Student: A phenylalanine on one of the target's helices catches my eye, the only aromatic residue at the site. The target is a pyridoxamine kinase/phosphomethylpyrimidine kinase domain-containing protein from an Acidobacteriota bacterium, possibly just one domain of it.

Target sequence: MDQQQALPNRPVVLTIAGLDPSGGAGIVADIKTISAFGCFPAAALTSVTYQNTTGVFGAEHQSAETLRSQVVPIITDLNVVAAESGMLPTAEIVAEVARLFGESNLPAPVVDPVMV

Starting 90-residue minibinder: SAYRAKIKQIKPNDNLVIIIVVAIDLDGNPDKNFAVIAIKKDGKTYTYQVPLSDTQAIADIIKKYVDKPDVTVVPDEDDGNGVDLIVKIN

Co-folded model of the target and the binder:
């Protein structure tokens, strides 16, 4: 039985973003940045893109259900201390992000209830 | 088109969470900007999507869930990017 998630004391930062397979942006770039700050990266994929340094040739955007299925196991198991989003590919994904922040203990900016 | 999002959280009380996501169209078309309002009240979540320009609809949605329905939603002209909202719940 694998014990691959045995890092519970490191702060976990969740990135919700697309995959840029060239590694220049998206979850790959975010993982590198999160790791460079000494945090443990977790990722939830919103889109698979087909791109290189010269352009974007296509994408397969993920459903709200697929995003939720990735995020919920992460937040129920790991101590997520911060969450960030990259570019969100569809209105469906924007709505699911809103639901996840509303339903979960994901960190979000807390603002004065008389002003937002 | 893809979006940049700004997430706002309001917790008027222990049983009510309001999330407003302001979605900005990255192609720069303001008619495609929208807001998603996700409200968790008494363990149940409700989700609404409206054009960002329809600030009265945003206010009217929030009024359904707060105890004192004096809710104001206006554009935030001082946000630096020019596309955001000020939400006041009195």
């Amino acid at each position: 039985m694998d014990q691959q998630q045995a890092l519970p004391n490191r702060p976990v930062v969740l990135t919700i973003a697309g995959l840029d397979p060239s590694g220049g942006a998206g979850i790959v770039a975010d993982i590198k940045t999160i790791s460079a700050f000494g945090c443990f990266p977790a990722a939830a994929l919103t889109s698979v893109t087909y791109q290189n340094t010269t352009g974007v040739f296509g994408a397969e955007h993920q459903s709200a259900e697929t995003l939720r299925s990735q995020v919920v196991p992460i937040i129920t198991d790991l101590n997520v201390v911060a969450a960030e989003s990259g570019m969100l590919p569809t209105a469906e994904i924007v709505a699911e992000v809103a639901r996840l922040f509303g339903e979960s203990n994901l960190p979000a900016p807390v603002v004065d209830p008389v002003m937002v | 088109s893809a979006y940049r999002a700004k997430i706002k959280q309001i917790k008027p009380n222990d049983n009510l969470v309001i999330i407003i996501v302001v979605a900005i169209d990255l192609d720069g078309n303001p008619d495609k900007n929208f807001a998603v309002i996700a409200i968790k009240k008494d363990g149940k979540t409700y989700t609404y999507q409206v054009p960002l320009s329809d600030t009265q609809a945003i206010a009217d949605i929030i009024k359904k869930y707060v105890d004192k329905p004096d809710v104001t939603v206006v554009p935030d002209e001082d946000d630096g990017n020019g596309v955001d909202l000020i939400v006041k719940i009195n």

Tutor: That is the target's Phe101. The binder lays its strands against that helix and the flanking loops. Every structure and outcome here comes from computational prediction, and none from measurement. Each design is compared with the best so far, the incumbent, and substitutions always refer to the binder.

Student: Take p.Ile10Val. Ile10, in the first strand, rests against the target's Pro113. What does trimming it do?

Tutor: The design performs about level with the incumbent in silico, so Ile10 stays. Valine still meets Pro113 and also touches the target's Val116. Both side chains are branched and nonpolar, and apparently either serves.

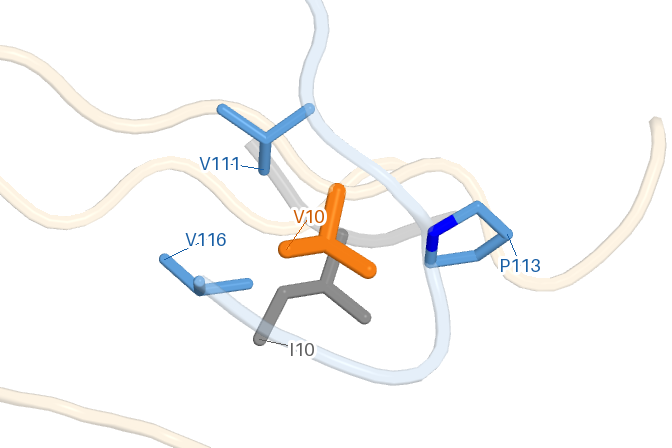
The p.Ile10Val site near target Val111, Pro113 and Val116, with the old side chain gray, the new one orange and target residues blue. These views use one predicted model apiece and draw its polar contacts as dashes; a bond that most other predictions lack is treated as absent in the text.

Student: What about p.Phe34Glu? Phe34, in the third strand, covers Ala91 and Val94 of the target helix.

Tutor: It underperforms badly in silico, and no reliable binding arrangement emerges. Those target side chains offer a carboxylate no partner, so the likely cost is putting a charge where a hydrophobic ring belongs.

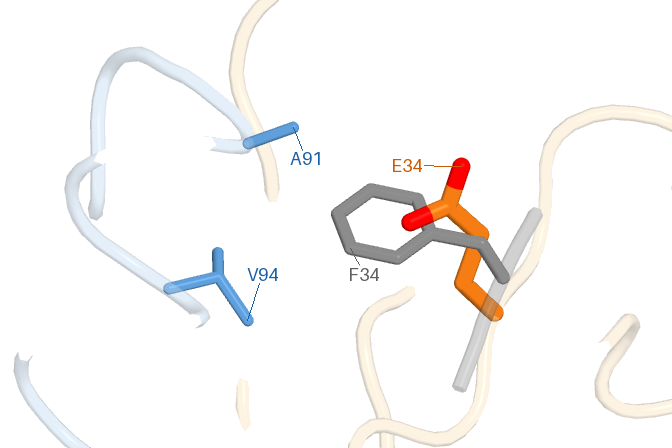
The p.Phe34Glu substitution beside target Ala91 and Val94.

Student: And p.Phe34Tyr, which keeps a ring for that same patch?

Tutor: This also underperforms by a wide margin in silico, with the binder's placement uncertain. Tyrosine adds only a hydroxyl, which suggests the spot tolerates extra polarity or length poorly. Phe34 remains.

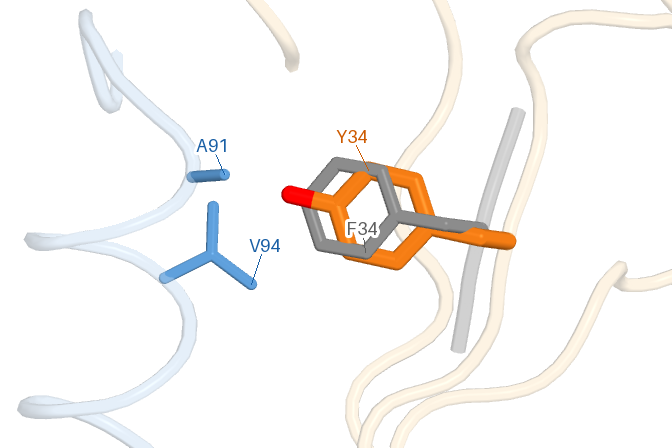
The p.Phe34Tyr substitution with target Ala91 and Val94.

Student: How does p.Ala23Gly + p.Ile86Leu fare? Ala23, in the second strand, touches the target's Val94, and Ile86, in the sixth, touches its Met115.

Tutor: The pair underperforms in silico and is dropped. Gly23 makes no lasting contact, while Leu86 meets the target's Val116 in place of Met115. Either change could be responsible, and this design cannot separate them.

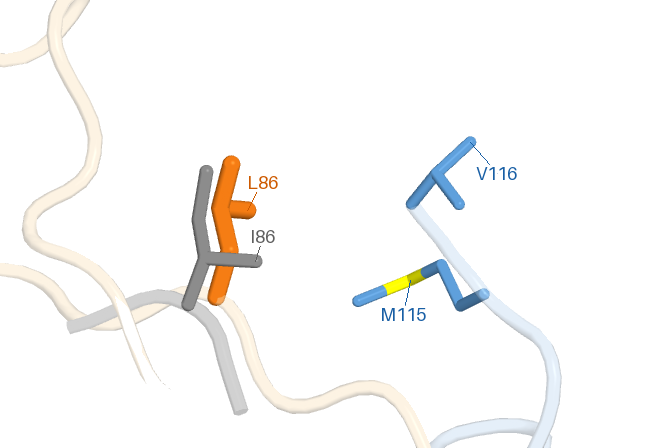
The p.Ile86Leu substitution near target Met115 and Val116.

Student: Then p.Lys88Met. Lys88, also in the sixth strand, only grazes the target's Val114 and Met115.

Tutor: In silico it is essentially a tie, and the incumbent stands. Methionine settles against Val114, a reasonable nonpolar pairing, but the added contact brings no evident benefit.

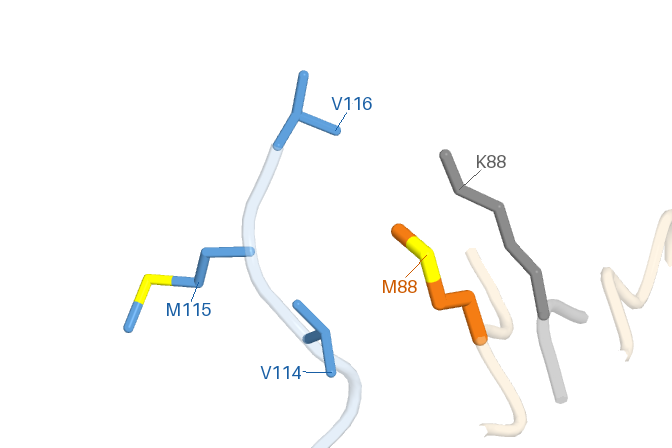
The p.Lys88Met substitution alongside target Val114, Met115 and Val116.

Student: What does p.Ala23Gly do alone, removing the methyl that touches the target's Val94?

Tutor: It underperforms severely in silico, and the complex can no longer be modelled with confidence. The methyl probably fills a small gap, and glycine may also loosen the strand. The contacts don't explain why the loss is milder with Leu86 present.

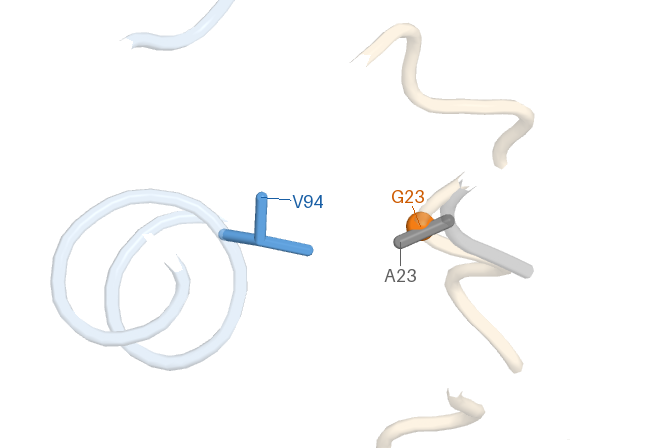
The p.Ala23Gly substitution opposite target Val94.

Student: Consider p.Tyr3Arg + p.Val87Phe. Tyr3, in the first strand, makes a backbone hydrogen bond with the target's Leu88 and lies against its Thr90 and Val94. Val87, in the sixth, brushes target residues Val114 through Val116.

Tutor: The design heavily underperforms in silico, leaving no dependable pose. Arginine could be a poor substitute for a ring beside Val94, or phenylalanine could crowd the sixth strand. The blame can't be assigned to either.

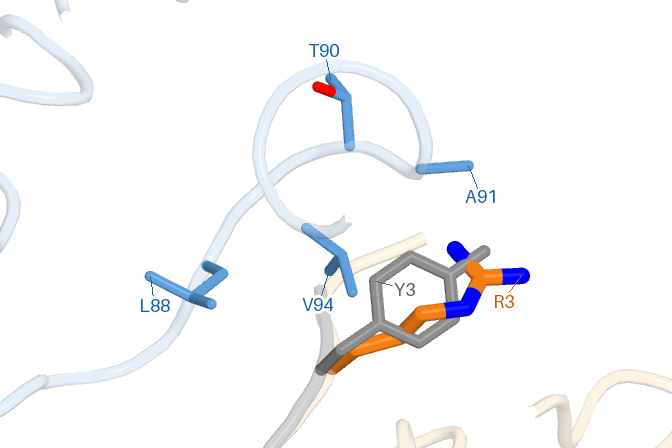
The p.Tyr3Arg substitution near target Leu88, Thr90, Ala91 and Val94.

Student: And p.Val21Trp + p.Ile86Trp? Val21, in the second strand, contacts the target's Val94 and Ala98, while Ile86 has its contact with the target's Met115.

Tutor: In silico this falls far below the incumbent, and the binder finds no convincing position. Tryptophan is much larger than either original residue, so crowding is plausible at one site or both. The starting design is still the incumbent.

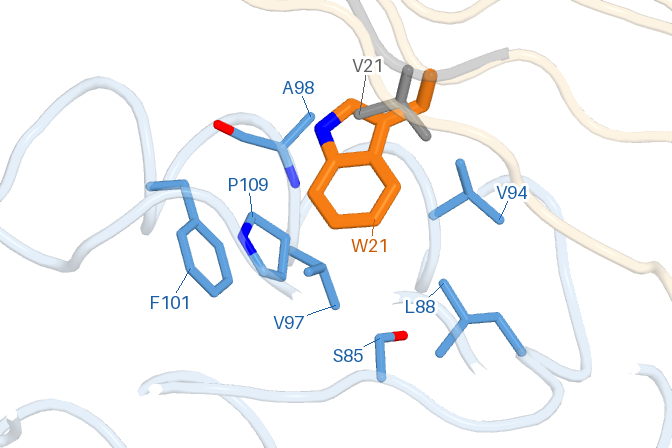
The p.Val21Trp substitution amid target residues including Val94, Val97, Ala98 and Phe101.

Student: What happens with p.Lys40Gly? Lys40, in the third strand, hydrogen-bonds to the backbone of the target's Glu103.

Tutor: It outperforms the incumbent in silico and replaces it. Gly40 just skims the target's Gly102, while the binder's Ile7 gains contact with the target's Pro109. Perhaps the flexible lysine's bond is worth little, and removing it lets the binder settle differently.

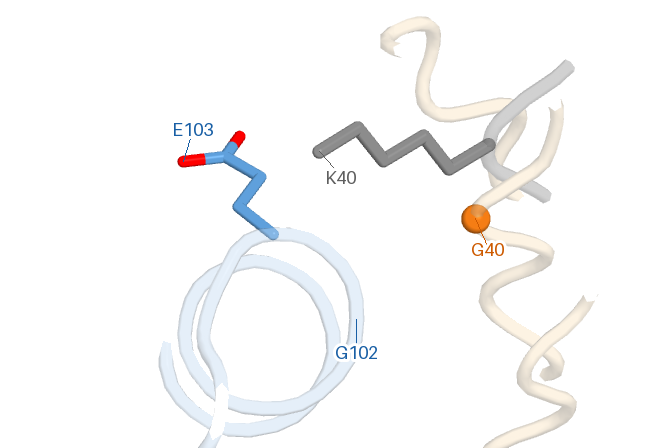
The p.Lys40Gly substitution by target Gly102 and Glu103.

Student: On that background, what about p.Val17Tyr? Val17, in the second strand, sits against the target's Gly102.

Tutor: It underperforms in silico, so valine is kept. Tyrosine touches the same Gly102, and the contacts leave the decline unexplained. A compact side chain may simply fit this position better.

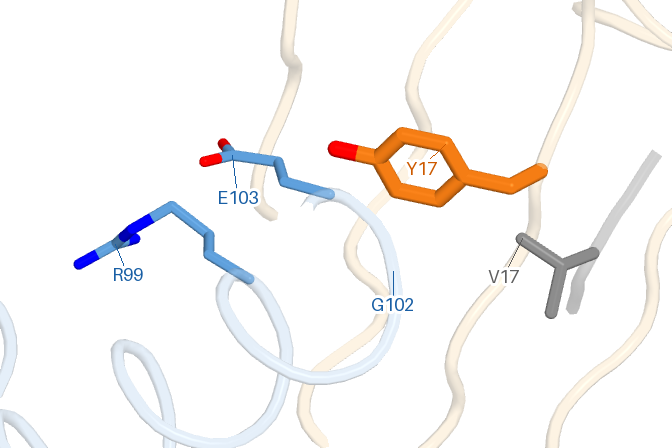
The p.Val17Tyr substitution near target Arg99, Gly102 and Glu103.

Student: How about p.Ser1Asn + p.Val36Phe? The terminal Ser1 lightly touches the target's Pro89 and Thr90, and Val36, in the third strand, faces its Ala95 and Ala98.

Tutor: The combination underperforms greatly in silico, with no trustworthy docking. Small alanines let a helix approach closely, so a phenyl ring might force the surfaces apart. That is only a suspicion, since Asn1 arrives with it.

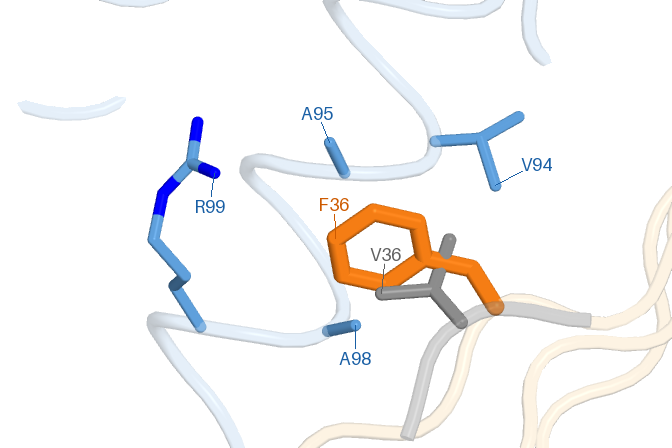
The p.Val36Phe substitution facing target Val94, Ala95, Ala98 and Arg99.

Student: And p.Gly40Tyr, where glycine has only that faint contact with the target's Gly102?

Tutor: This outperforms in silico and becomes the incumbent. Tyr40 lies against the target's Gly102 and Glu103. The binder's Val36 gains contact with target Val94, and its Thr45 touches target Arg99 and hydrogen-bonds to Glu103. A glycine leaves the helix backbone exposed, and a flat ring probably covers that surface better than either lysine or glycine can.

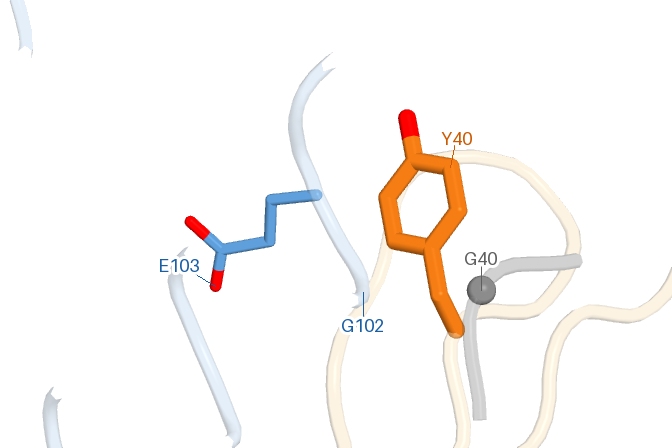
The p.Gly40Tyr substitution with target Gly102 and Glu103.

Student: What of p.Lys8Met + p.Gln9Lys, both in the first strand? Lys8 has no consistent target contact, and Gln9 touches the target's Ala108.

Tutor: Together they outperform the incumbent in silico, and both are carried forward. Met8 merely brushes the target's Pro109. Lys9 hydrogen-bonds to the backbone of target Phe101, Ser104 and Leu106, touches Ala108 and Val110, and forms backbone-to-backbone bonds with Pro109 and Val111. Elsewhere, the binder's Pro12 meets target Pro113 and its Thr47 meets target Arg99, while its Ile7 loses Pro109.

Carbonyls at the end of a helix often lack partners, so they suit lysine's positively charged amino group. That is an attractive explanation, but the substitutions come as a pair and share the credit.

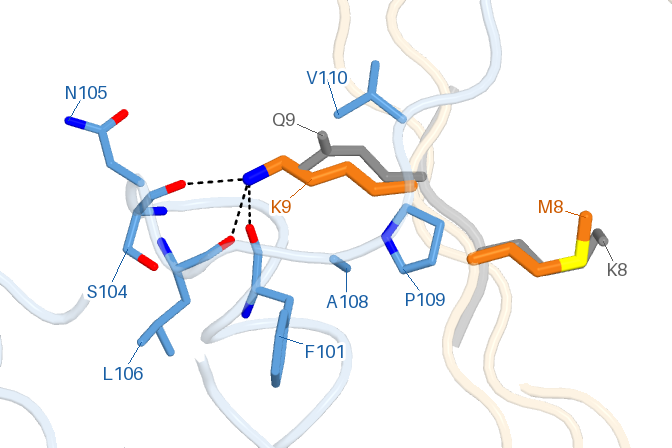
The p.Gln9Lys and p.Lys8Met substitutions near target Phe101, Ser104, Leu106 and Pro109.

Student: How does p.Phe34Tyr behave in this incumbent, where Phe34 still covers the target's Ala91 and Val94?

Tutor: Once more it underperforms sharply in silico. This time the ring keeps those contacts, and the binder's Met8 gains target Val111. However, the binder's Tyr3, Lys9 and Pro12 lose target Thr90, Val110 and Pro113, respectively. The hydroxyl seems hard to accommodate in either background, even when the local contacts look intact.

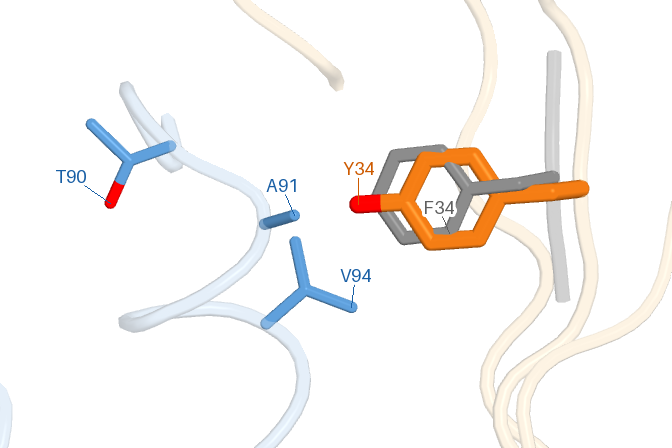
The p.Phe34Tyr substitution beside target Thr90, Ala91 and Val94.

Student: And p.Lys9Ala? Lys9 bonds to the backbone of the target's Phe101, Ser104 and Leu106, touches Ala108 and Val110, and pairs with Pro109 and Val111.

Tutor: It underperforms in silico by a large margin. Ala9 preserves the backbone pairing and the Val110 contact, but loses Ala108 and the bonds around the helix end. The binder's Pro12 and Thr47 also lose their contacts with target Pro113 and Arg99. Since Met8 is unchanged, the lysine side chain evidently matters here, probably by reaching carbonyls that alanine cannot.

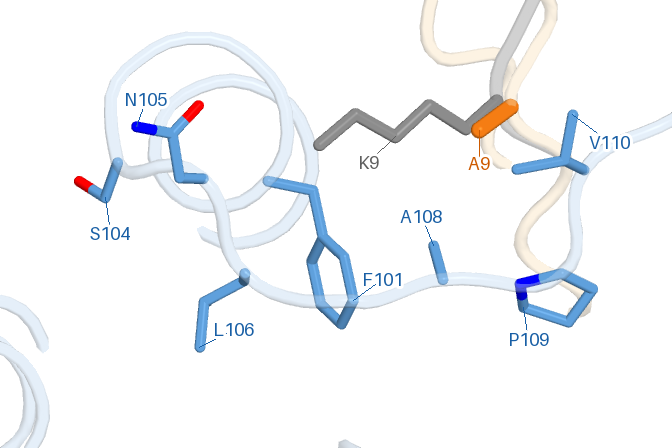
The p.Lys9Ala substitution near target Phe101, Ser104, Leu106 and Val110.

Student: What about p.Leu26Asn? Leu26 sits in a binder loop, against the target's Met87.

Tutor: That design underperforms markedly in silico, landing far behind the incumbent. Asn26 holds no stable contact, the binder shifts, and its Lys9 loses both the pairing with target Pro109 and Val111 and the contact with Val110. A polar amide is a poor match for methionine, so leucine probably acts as an anchor that helps position the rest.

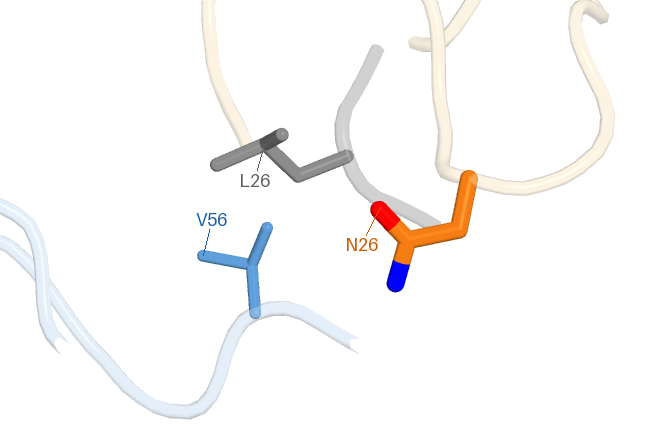
The p.Leu26Asn substitution with target Val56, the old binder being superimposed on the new pose.

Student: Which design comes out best overall?

Tutor: The one carrying p.Lys8Met + p.Gln9Lys + p.Lys40Tyr relative to the start. It far outperforms the starting design in silico, and its interface is predicted with confidence, though actual binding is unknown.

Final sequence: SAYRAKIMKIKPNDNLVIIIVVAIDLDGNPDKNFAVIAIYKDGKTYTYQVPLSDTQAIADIIKKYVDKPDVTVVPDEDDGNGVDLIVKIN

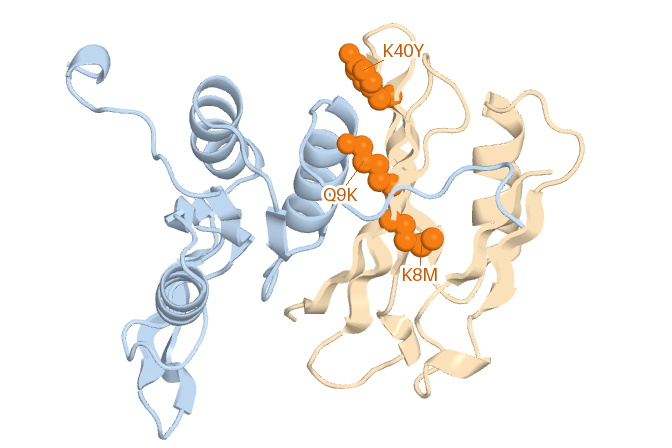
The whole final complex, with the target pale blue, the binder pale orange and the side chains that differ from the start as orange spheres.

Student: So what does this target want from a binder?

Tutor: The predictions favor a close, nonpolar fit along the target helix from Ala91 to Gly102. On the binder, that means phenylalanine at 34 and alanine at 23, with Ile7, Ile19, Val21, Val36 and Ala38 completing the modelled surface. At one end, they favor hydrophobic Leu26 against the target's Met87, where Tyr3 also pairs with the neighboring target backbone.

At the other end, they favor the binder's Tyr40 over the target's Gly102 and Glu103, and its Lys9 reaching the backbone of target Phe101, Ser104 and Leu106. Binder positions 10 and 88 tolerate the swaps tried, without gain.

The predictions argue against a charge or hydroxyl at binder position 34, glycine at 23, asparagine at 26, alanine at 9 and tyrosine at 17. Large aromatics at 21, 36, 86 and 87 and arginine at 3 also look risky, though each appears only alongside another substitution.